# Side chains at the interface of a minibinder and a Pseudonocardia ABM domain

A lone histidine stands out in this site, a polar ring on a helix beside a loop rich in valine and proline. It belongs to the target, an ABM domain-containing protein from Pseudonocardia. All structures and effects on binding described here came from prediction, and none was measured at the bench.

Target sequence: MTTARKPDHSGKLVIAGPVHIDPRQRRAFVDAHKDLITAARAFRGCLDIAVTPDLVDPARVYLFELWESDERLQAWRAMAPVPVDVPPVVRDEVQLHRISASGSPF

Starting minibinder, 69 residues: KILNLKELFNEKNIKILKKVAKKYGDEKVFEKKLEKLKKKGKMAIDQIRYIFKFFMPPLYGLFLEIIKK

Backbone model:
């Protein structure tokens, strides 16, 4: 694998994309993830995580996760608390991407 | 659409969900998550769908089958 070969457990993962909610509930949606994000950022193997309201579209929140490996992501998912008060999500286009390379964009 | 969580997570459906959860190696964690949901009593389908998809992904496909009924 890594970049051009078959995938295995060695590559980094990105989980990214928008969710769409009622704009009147967007702040509540974001706030429902505060403790979760705090815990995830402290979990070994979470390289970054964010739940971010969109500057332009008030119904849009962007989810981002960067994980060192599939194993670390699965370990987190086994313990992650569930935000049962999260407002409804009308739809989402969140996807998993397997990273072939990382580096400065310059 | 609002779902009644006691009806959704009846004995039959819980048994099937637990069987799949056991396959993925942490049945107790998923049991705790399912109990937290049942305690809410009622939730909009789009709340529950998000929760299963992002916080219980091994169970998401089965959840979708359960709500088709």
């Amino acid at each position: 694998m890594t970049t051009a070969r078959k995938p295995d457990h060695s590559g980094k993962l990105v989980i990214a994309g928008p969710v769409h909610i009622d704009p009147r509930q967007r702040r509540a949606f974001v706030d429902a993830h505060k403790d979760l994000i705090t815990a995830a950022r402290a979990f070994r193997g979470c390289l970054d995580i964010a739940v971010t309201p969109d500057l332009v579209d008030p119904a849009r929140v962007y989810l981002f996760e960067l994980w060192e490996s599939d194993e670390r992501l699965q370990a987190w998912r086994a313990m992650a608390p569930v935000p049962v008060d999260v407002p409804p999500v009308v739809r989402d286009e969140v996807q998993l991407h397997r990273i072939s390379a990382s580096g400065s964009p310059f | 659409k609002i779902l009644n969580l006691k009806e959704l997570f009846n004995e039959k459906n819980i048994k099937i969900l637990k069987k799949v959860a056991k396959k993925y190696g942490d049945e107790k964690v998923f049991e705790k998550k399912l109990e937290k949901l049942k305690k809410k009593g009622k939730m909009a389908i789009d709340q529950i769908r998000y929760i299963f998809k992002f916080f219980m992904p091994p169970l998401y496909g089965l959840f979708l089958e359960i709500i088709k009924k």

The binder's second and third helices lay along the target's loop from Met79 to Val89, and the third also reached that histidine, His33. Each trial altered the running best, initially the starting design, and was compared with it.

## 1. Ile16 to Glu

Ile16, in the binder's first helix, had no steady contact with the target. Swapping it for Glu was predicted to be neutral, and the swap was not kept. Glu made no lasting contact either, which probably explains the indifference.

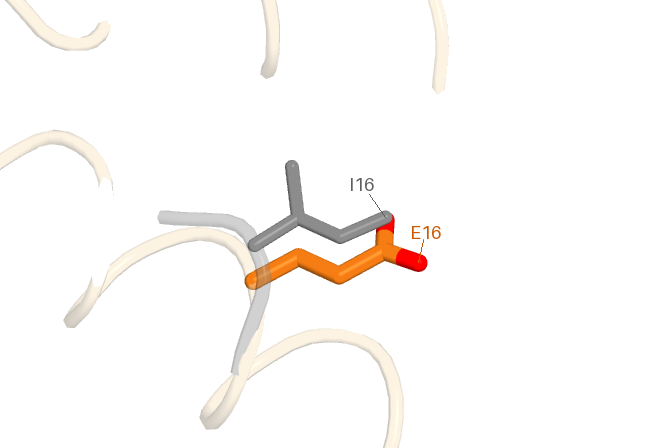
Ile16 to Glu, with the old side chain gray and the new one orange; target residues, blue in the close-ups, are too distant to appear. Dashes in these pictures mark polar contacts in a single prediction; only those that persist from model to model count as bonds in the text.

## 2. Ala44 to Glu, Ile48 to Leu and Met56 to Phe

The binder's Ala44, on a strand, grazed target Pro88, while Ile48 in helix 3 and Met56 in the following loop had no steady partner. Computed binding went up, and all three swaps entered the running best. Glu44 now rested against Pro88, Leu48 remained unengaged, and Phe56 joined binder Phe55 on target Val82. Better burial of these nonpolar target residues may have helped, though the credit could not be divided.

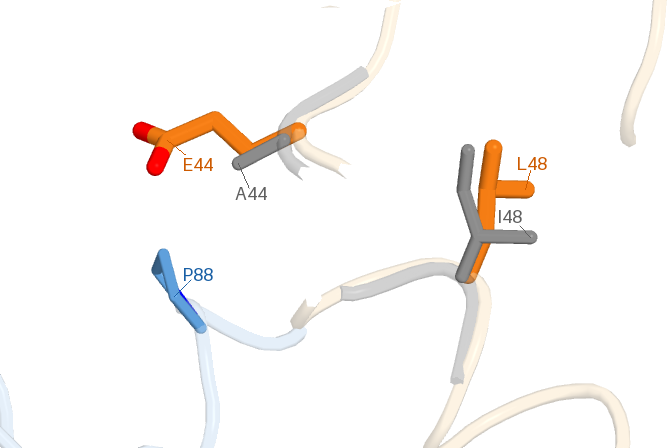
Ala44 to Glu and Ile48 to Leu, shown with target Pro88.

## 3. Phe54 to Leu

Phe54, in binder helix 3, lay against target Asp92 and Val94 and had a backbone hydrogen bond with Arg77. The swap to Leu was predicted to be strongly deleterious. Leu only brushed target Leu63, Arg77 and Val94. Hydrophobicity alone seemed insufficient where a broad, flat ring had filled the space.

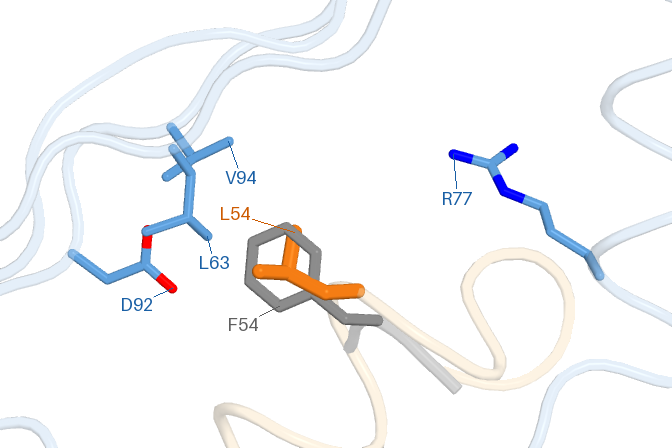
Phe54 to Leu among target Leu63, Arg77, Asp92 and Val94.

## 4. Lys33 to Glu

From helix 2, the binder's Lys33 hydrogen-bonded to the backbone of target Arg77 and Ala80 and touched Val82. With Glu there, computed binding went down. The Val82 contact survived, but the hydrogen bonds did not. A carboxylate may be unwelcome so near backbone carbonyls and a nonpolar side chain.

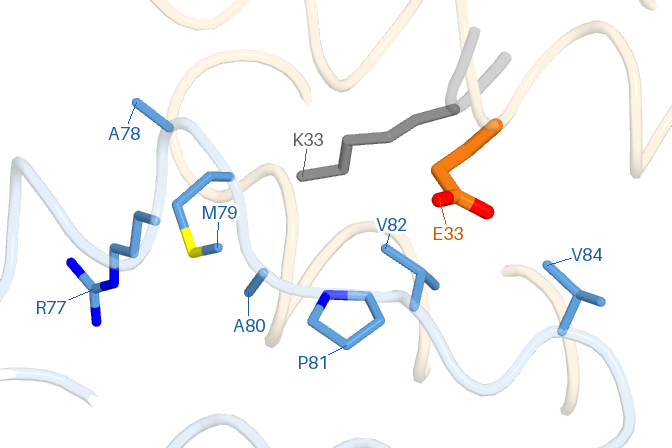
Lys33 to Glu beside target Arg77, Ala80 and Val82.

## 5. Asp46 to Leu, Phe55 to Val and Pro57 to Thr

Binder Asp46 touched target Pro88 and paired with Val89 backbone to backbone. Phe55 covered target Leu36, Ala80, Val82 and Pro83, and Pro57 met Arg77. Together the swaps were predicted to be deleterious. Thr57 gained a hydrogen bond to Arg77, but Leu46 lost the backbone pairing and the shorter Val55 no longer reached Leu36. Either loss could have been responsible.

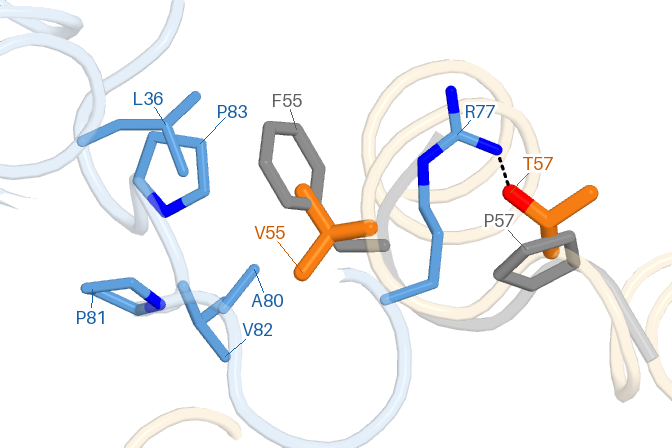
Phe55 to Val and Pro57 to Thr near target Leu36, Arg77, Val82 and Pro83.

## 6. Gln47 to Gly

Gln47, in binder helix 3, hydrogen-bonded to the backbone of target Val86 and lay along Pro87 and Pro88. Removing its side chain sent computed binding down. Gly merely skimmed the loop, so the cost probably came from the lost bond and packing, perhaps with some loosening of the helix.

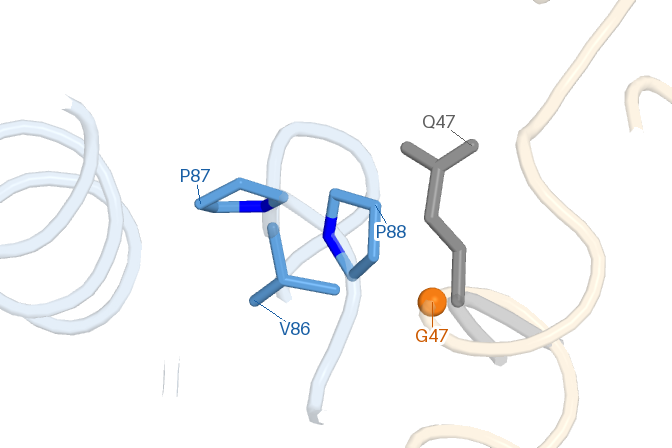
Gln47 to Gly facing target Val86, Pro87 and Pro88.

## 7. Gln47 to Thr

The same binder glutamine, with its hold on target Val86 and both prolines, next became Thr. Computed binding fell steeply. Thr hydrogen-bonded to the backbone of Val86 and Pro87 but gave up the proline packing, and binder Asp46 lost its pairing with target Val89. A short, branched donor apparently could not satisfy this loop without disturbing its neighbors.

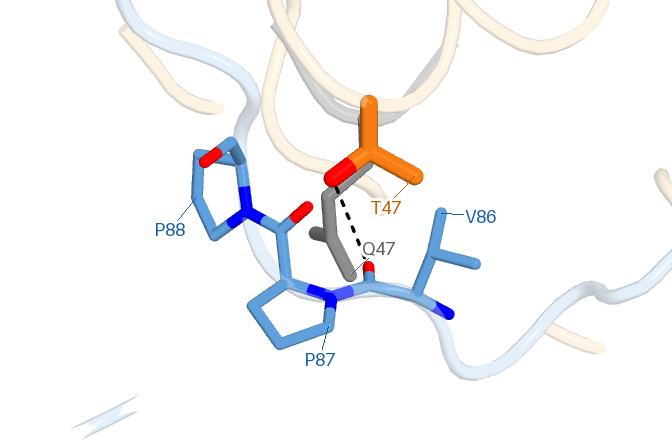
Gln47 to Thr with target Val86, Pro87 and Pro88.

## 8. Lys36 to Pro, Leu37 to His and Ile51 to Glu

Binder Lys36 leaned on target Val84, Leu37 just reached it, and Ile51 sat against Val82 and Val86. The combination was predicted to be severely deleterious. The model could not place the binder reliably, leaving no contacts to interpret. Proline within helix 2 and a charge among the valines were both plausible causes.

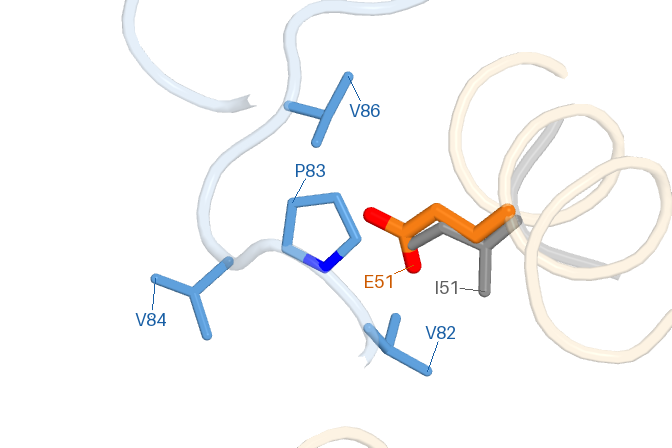
Ile51 to Glu near target Val82, Pro83, Val84 and Val86.

## 9. Lys53 to Gln

The binder's Lys53, in helix 3, lay against target Asp92 and formed a salt bridge with it. Swapping in Gln drove computed binding far down. Gln hardly reached Asp92, and the pairing between binder Asp46 and target Val89 also vanished. The charge pair probably helped hold the helix in position.

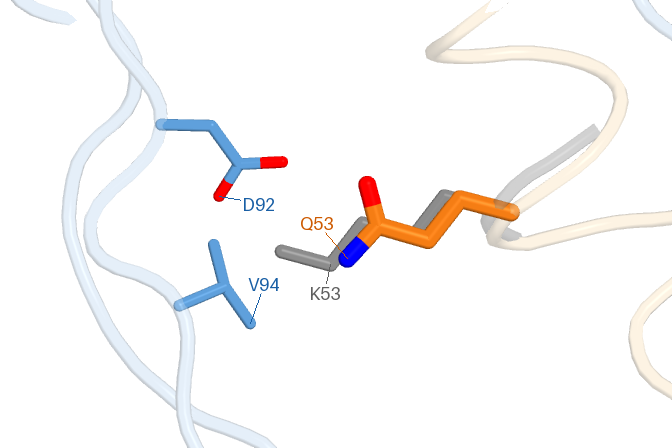
Lys53 to Gln beside target Asp92 and Val94.

## 10. Lys33 to Ala

Binder Lys33, still bonded to the backbone of target Arg77 and Ala80 and touching Val82, was trimmed to Ala. This was predicted to be beneficial, and the design became the running best. Ala kept the Val82 contact, binder Val29 gained target Met79, and binder Leu37 and Ile51 met target Val84. The lysine's hydrogen bonds were therefore dispensable. Glu had produced similar Val84 contacts, so Ala's advantage more likely lay in being small and uncharged.

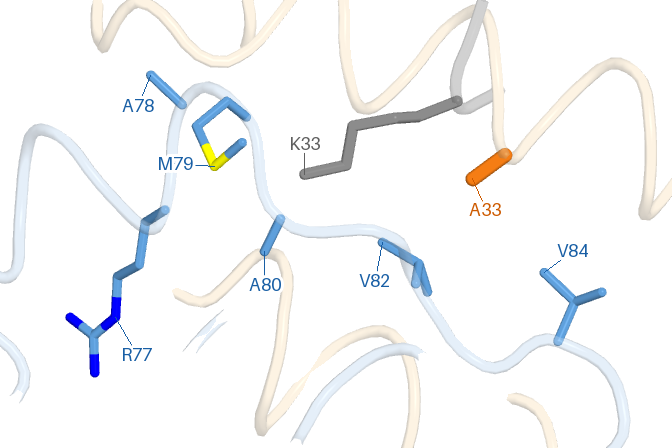
Lys33 to Ala near target Arg77, Met79, Ala80, Val82 and Val84.

## 11. Asp26 to Glu, Tyr50 to Leu and Phe54 to Arg

Binder Asp26 grazed target Arg77 and Ala78. Tyr50 nestled among target Phe29, His33, Val86 and Val89, hydrogen-bonding to the histidine, while Phe54 covered Leu63, Asp92 and Val94. Computed binding dropped sharply. Glu26 reached Arg77, but Leu50 retained only Val89, and Arg54 left its patch to bond with His33. Losing both rings was the likely cause, although the swaps were not separated.

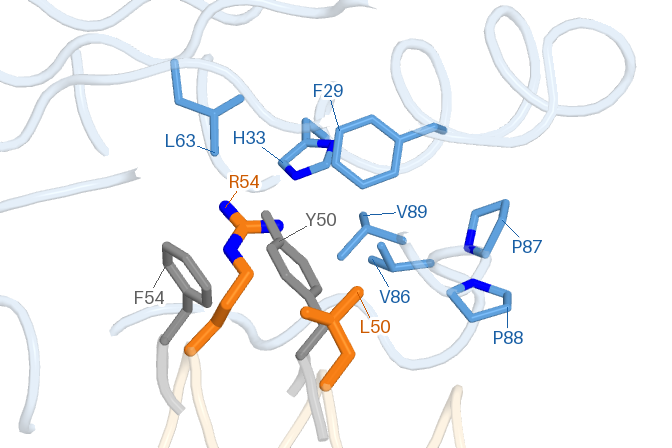
Tyr50 to Leu and Phe54 to Arg among target Phe29, His33, Leu63, Val86 and Val89.

## 12. Leu3 to His

Leu3, on the binder's first strand, had no lasting contact with the target. His in its place was predicted to be deleterious. It made no steady contact either, so the interface offered no explanation.

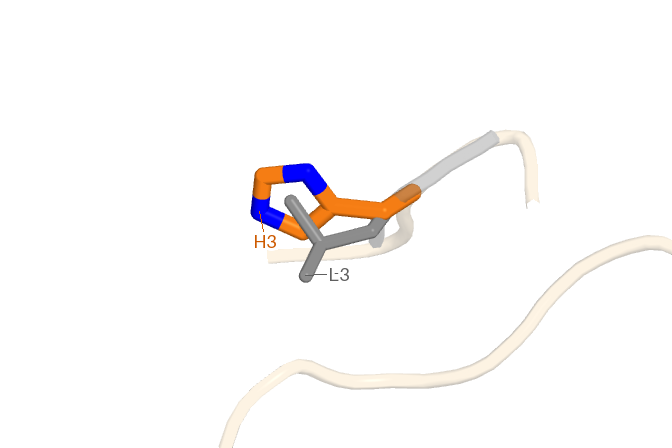
Leu3 to His, with no target residue near enough to draw.

## 13. Asp46 to Asn

Binder Asp46 rested against target Pro88 and Val89, with a main-chain hydrogen bond to the latter. Computed binding stayed about level with Asn, and the running best kept Asp. Asn preserved all those contacts, suggesting that the negative charge mattered little.

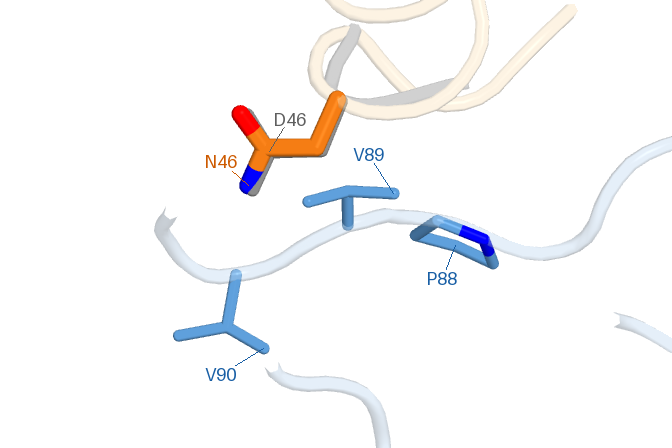
Asp46 to Asn alongside target Pro88, Val89 and Val90.

## 14. Gln47 to Trp

Binder Gln47, bonded to target Val86 and flanking Pro87 and Pro88, was swapped for Trp. The predicted effect was strongly deleterious. The indole touched Val86 and Pro88 without the hydrogen bond, and binder Asp46 and Ile51 both lost packing, probably through crowding. Taken with Gly and Thr, this suggested a need for glutamine's slender shape and polar tip together.

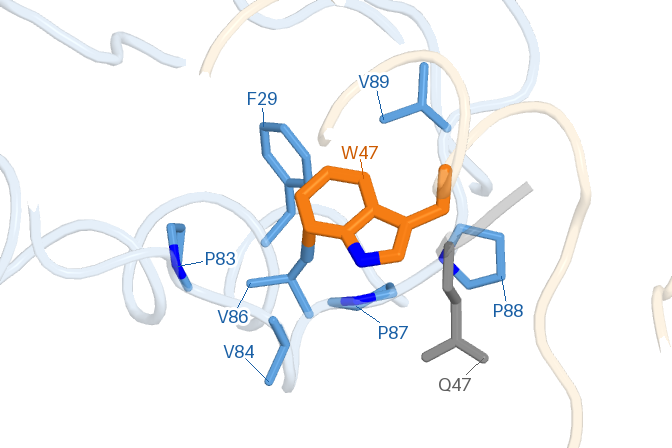
Gln47 to Trp against target Val86, Pro87, Pro88 and Val89.

## 15. Asp26 to Tyr, Val29 to Met and Pro57 to His

Binder Asp26 brushed target Arg77 and Ala78, Val29 sat against Ala78 and Met79, and Pro57 just reached Arg77. Computed binding went down. Yet Tyr26 settled against Arg77 and Ala78, Met29 extended to Ala80, and His57 hydrogen-bonded to Arg77. These added contacts did not explain the decline.

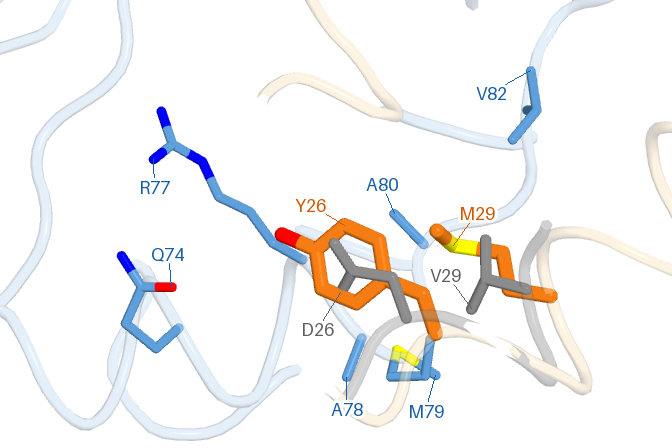
Val29 to Met and Asp26 to Tyr near target Arg77, Ala78, Met79 and Ala80.

## 16. Ile51 to Tyr

In the running best, binder Ile51 lay against target Val84 and Val86. Tyr here was predicted to be highly deleterious. The ring met Val82 and Val84 instead, while binder Ala33 and Leu37 lost their contacts with those valines. It was probably too bulky and pushed helix 2 away.

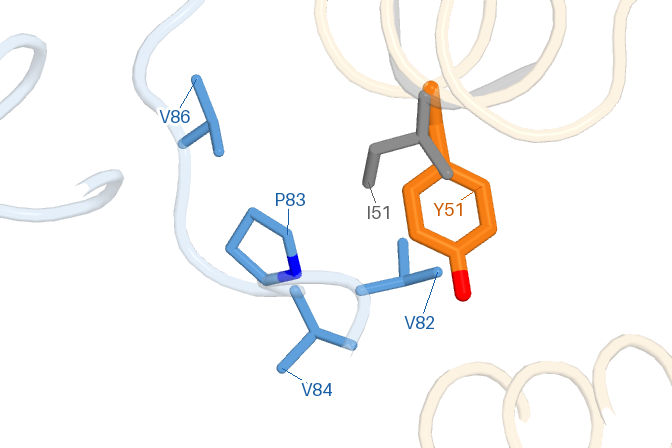
Ile51 to Tyr among target Val82, Pro83, Val84 and Val86.

## 17. Phe56 to Ala

The binder's loop residue Phe56 rested on target Val82. Cutting it to Ala brought computed binding down a long way. Ala had no steady target contact, implying that the ring's cover of Val82 mattered. This supported a role for Phe56 in trial 2, though Ala was not the original Met.

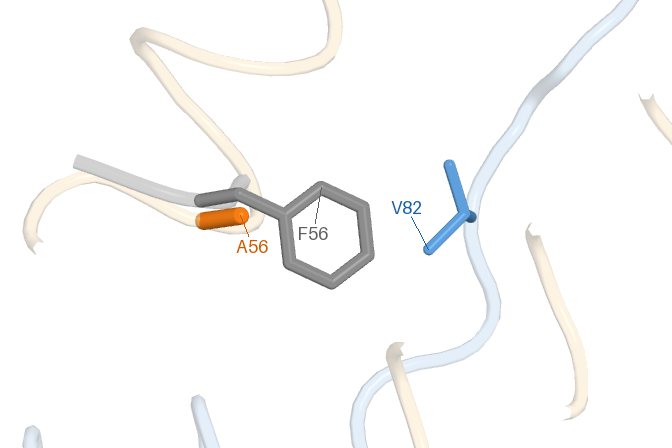
Phe56 to Ala beside target Val82.

## 18. Asp26 to Gln

Asp26, in binder helix 2, made only glancing contact with target Arg77 and Ala78. Gln raised computed binding and joined the running best. It hydrogen-bonded to the backbone of Arg77, probably because it is longer than Asp and its amide can donate to a carbonyl.

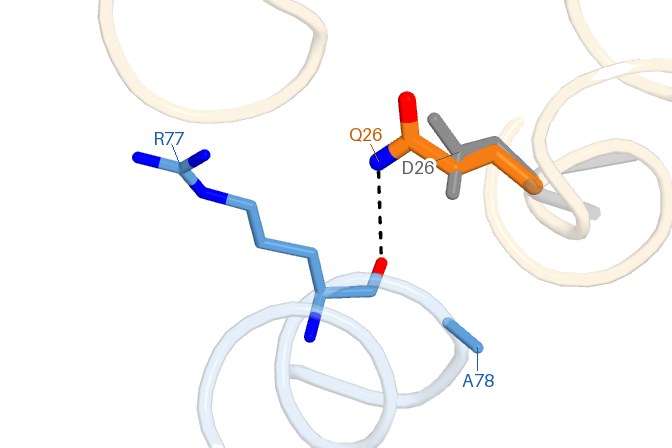
Asp26 to Gln next to target Arg77 and Ala78.

## What the target wants

The best design overall carried Gln26, Ala33, Glu44, Leu48 and Phe56. Its predicted binding was far better than the starting design's, and its interface was modelled with confidence.

Final sequence: KILNLKELFNEKNIKILKKVAKKYGQEKVFEKALEKLKKKGKMEIDQLRYIFKFFFPPLYGLFLEIIKK

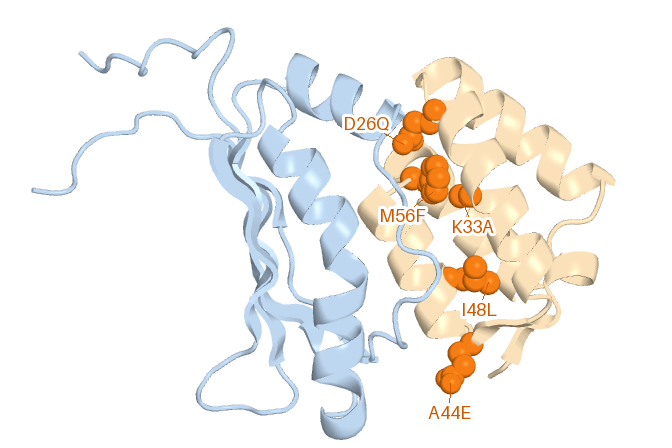
The final complex, with the target pale blue, the binder pale orange and side chains differing from the start as orange spheres.

The predictions favored an interface carried by the binder's third helix and the loop after it. They preferred Gln47 along the target's Val86 and prolines, a compact hydrophobic Ile51 among its valines, and a positive Lys53 opposite its Asp92. Aromatic rings suited binder position 54, over target Leu63 and Val94, and position 56, over Val82. Tyr50 at target His33 and Phe55 at target Leu36 also looked worth keeping, though they were changed only alongside other residues. Binder position 46 accepted Asp or Asn, both preserving the backbone bond to target Val89.

In helix 2, the predictions favored a small, uncharged residue at binder position 33 and a long amide at 26. They argued against an acid at 33, extra bulk at 47 or 51, shorter side chains at 47, 54 or 56, and loss of the charge at 53.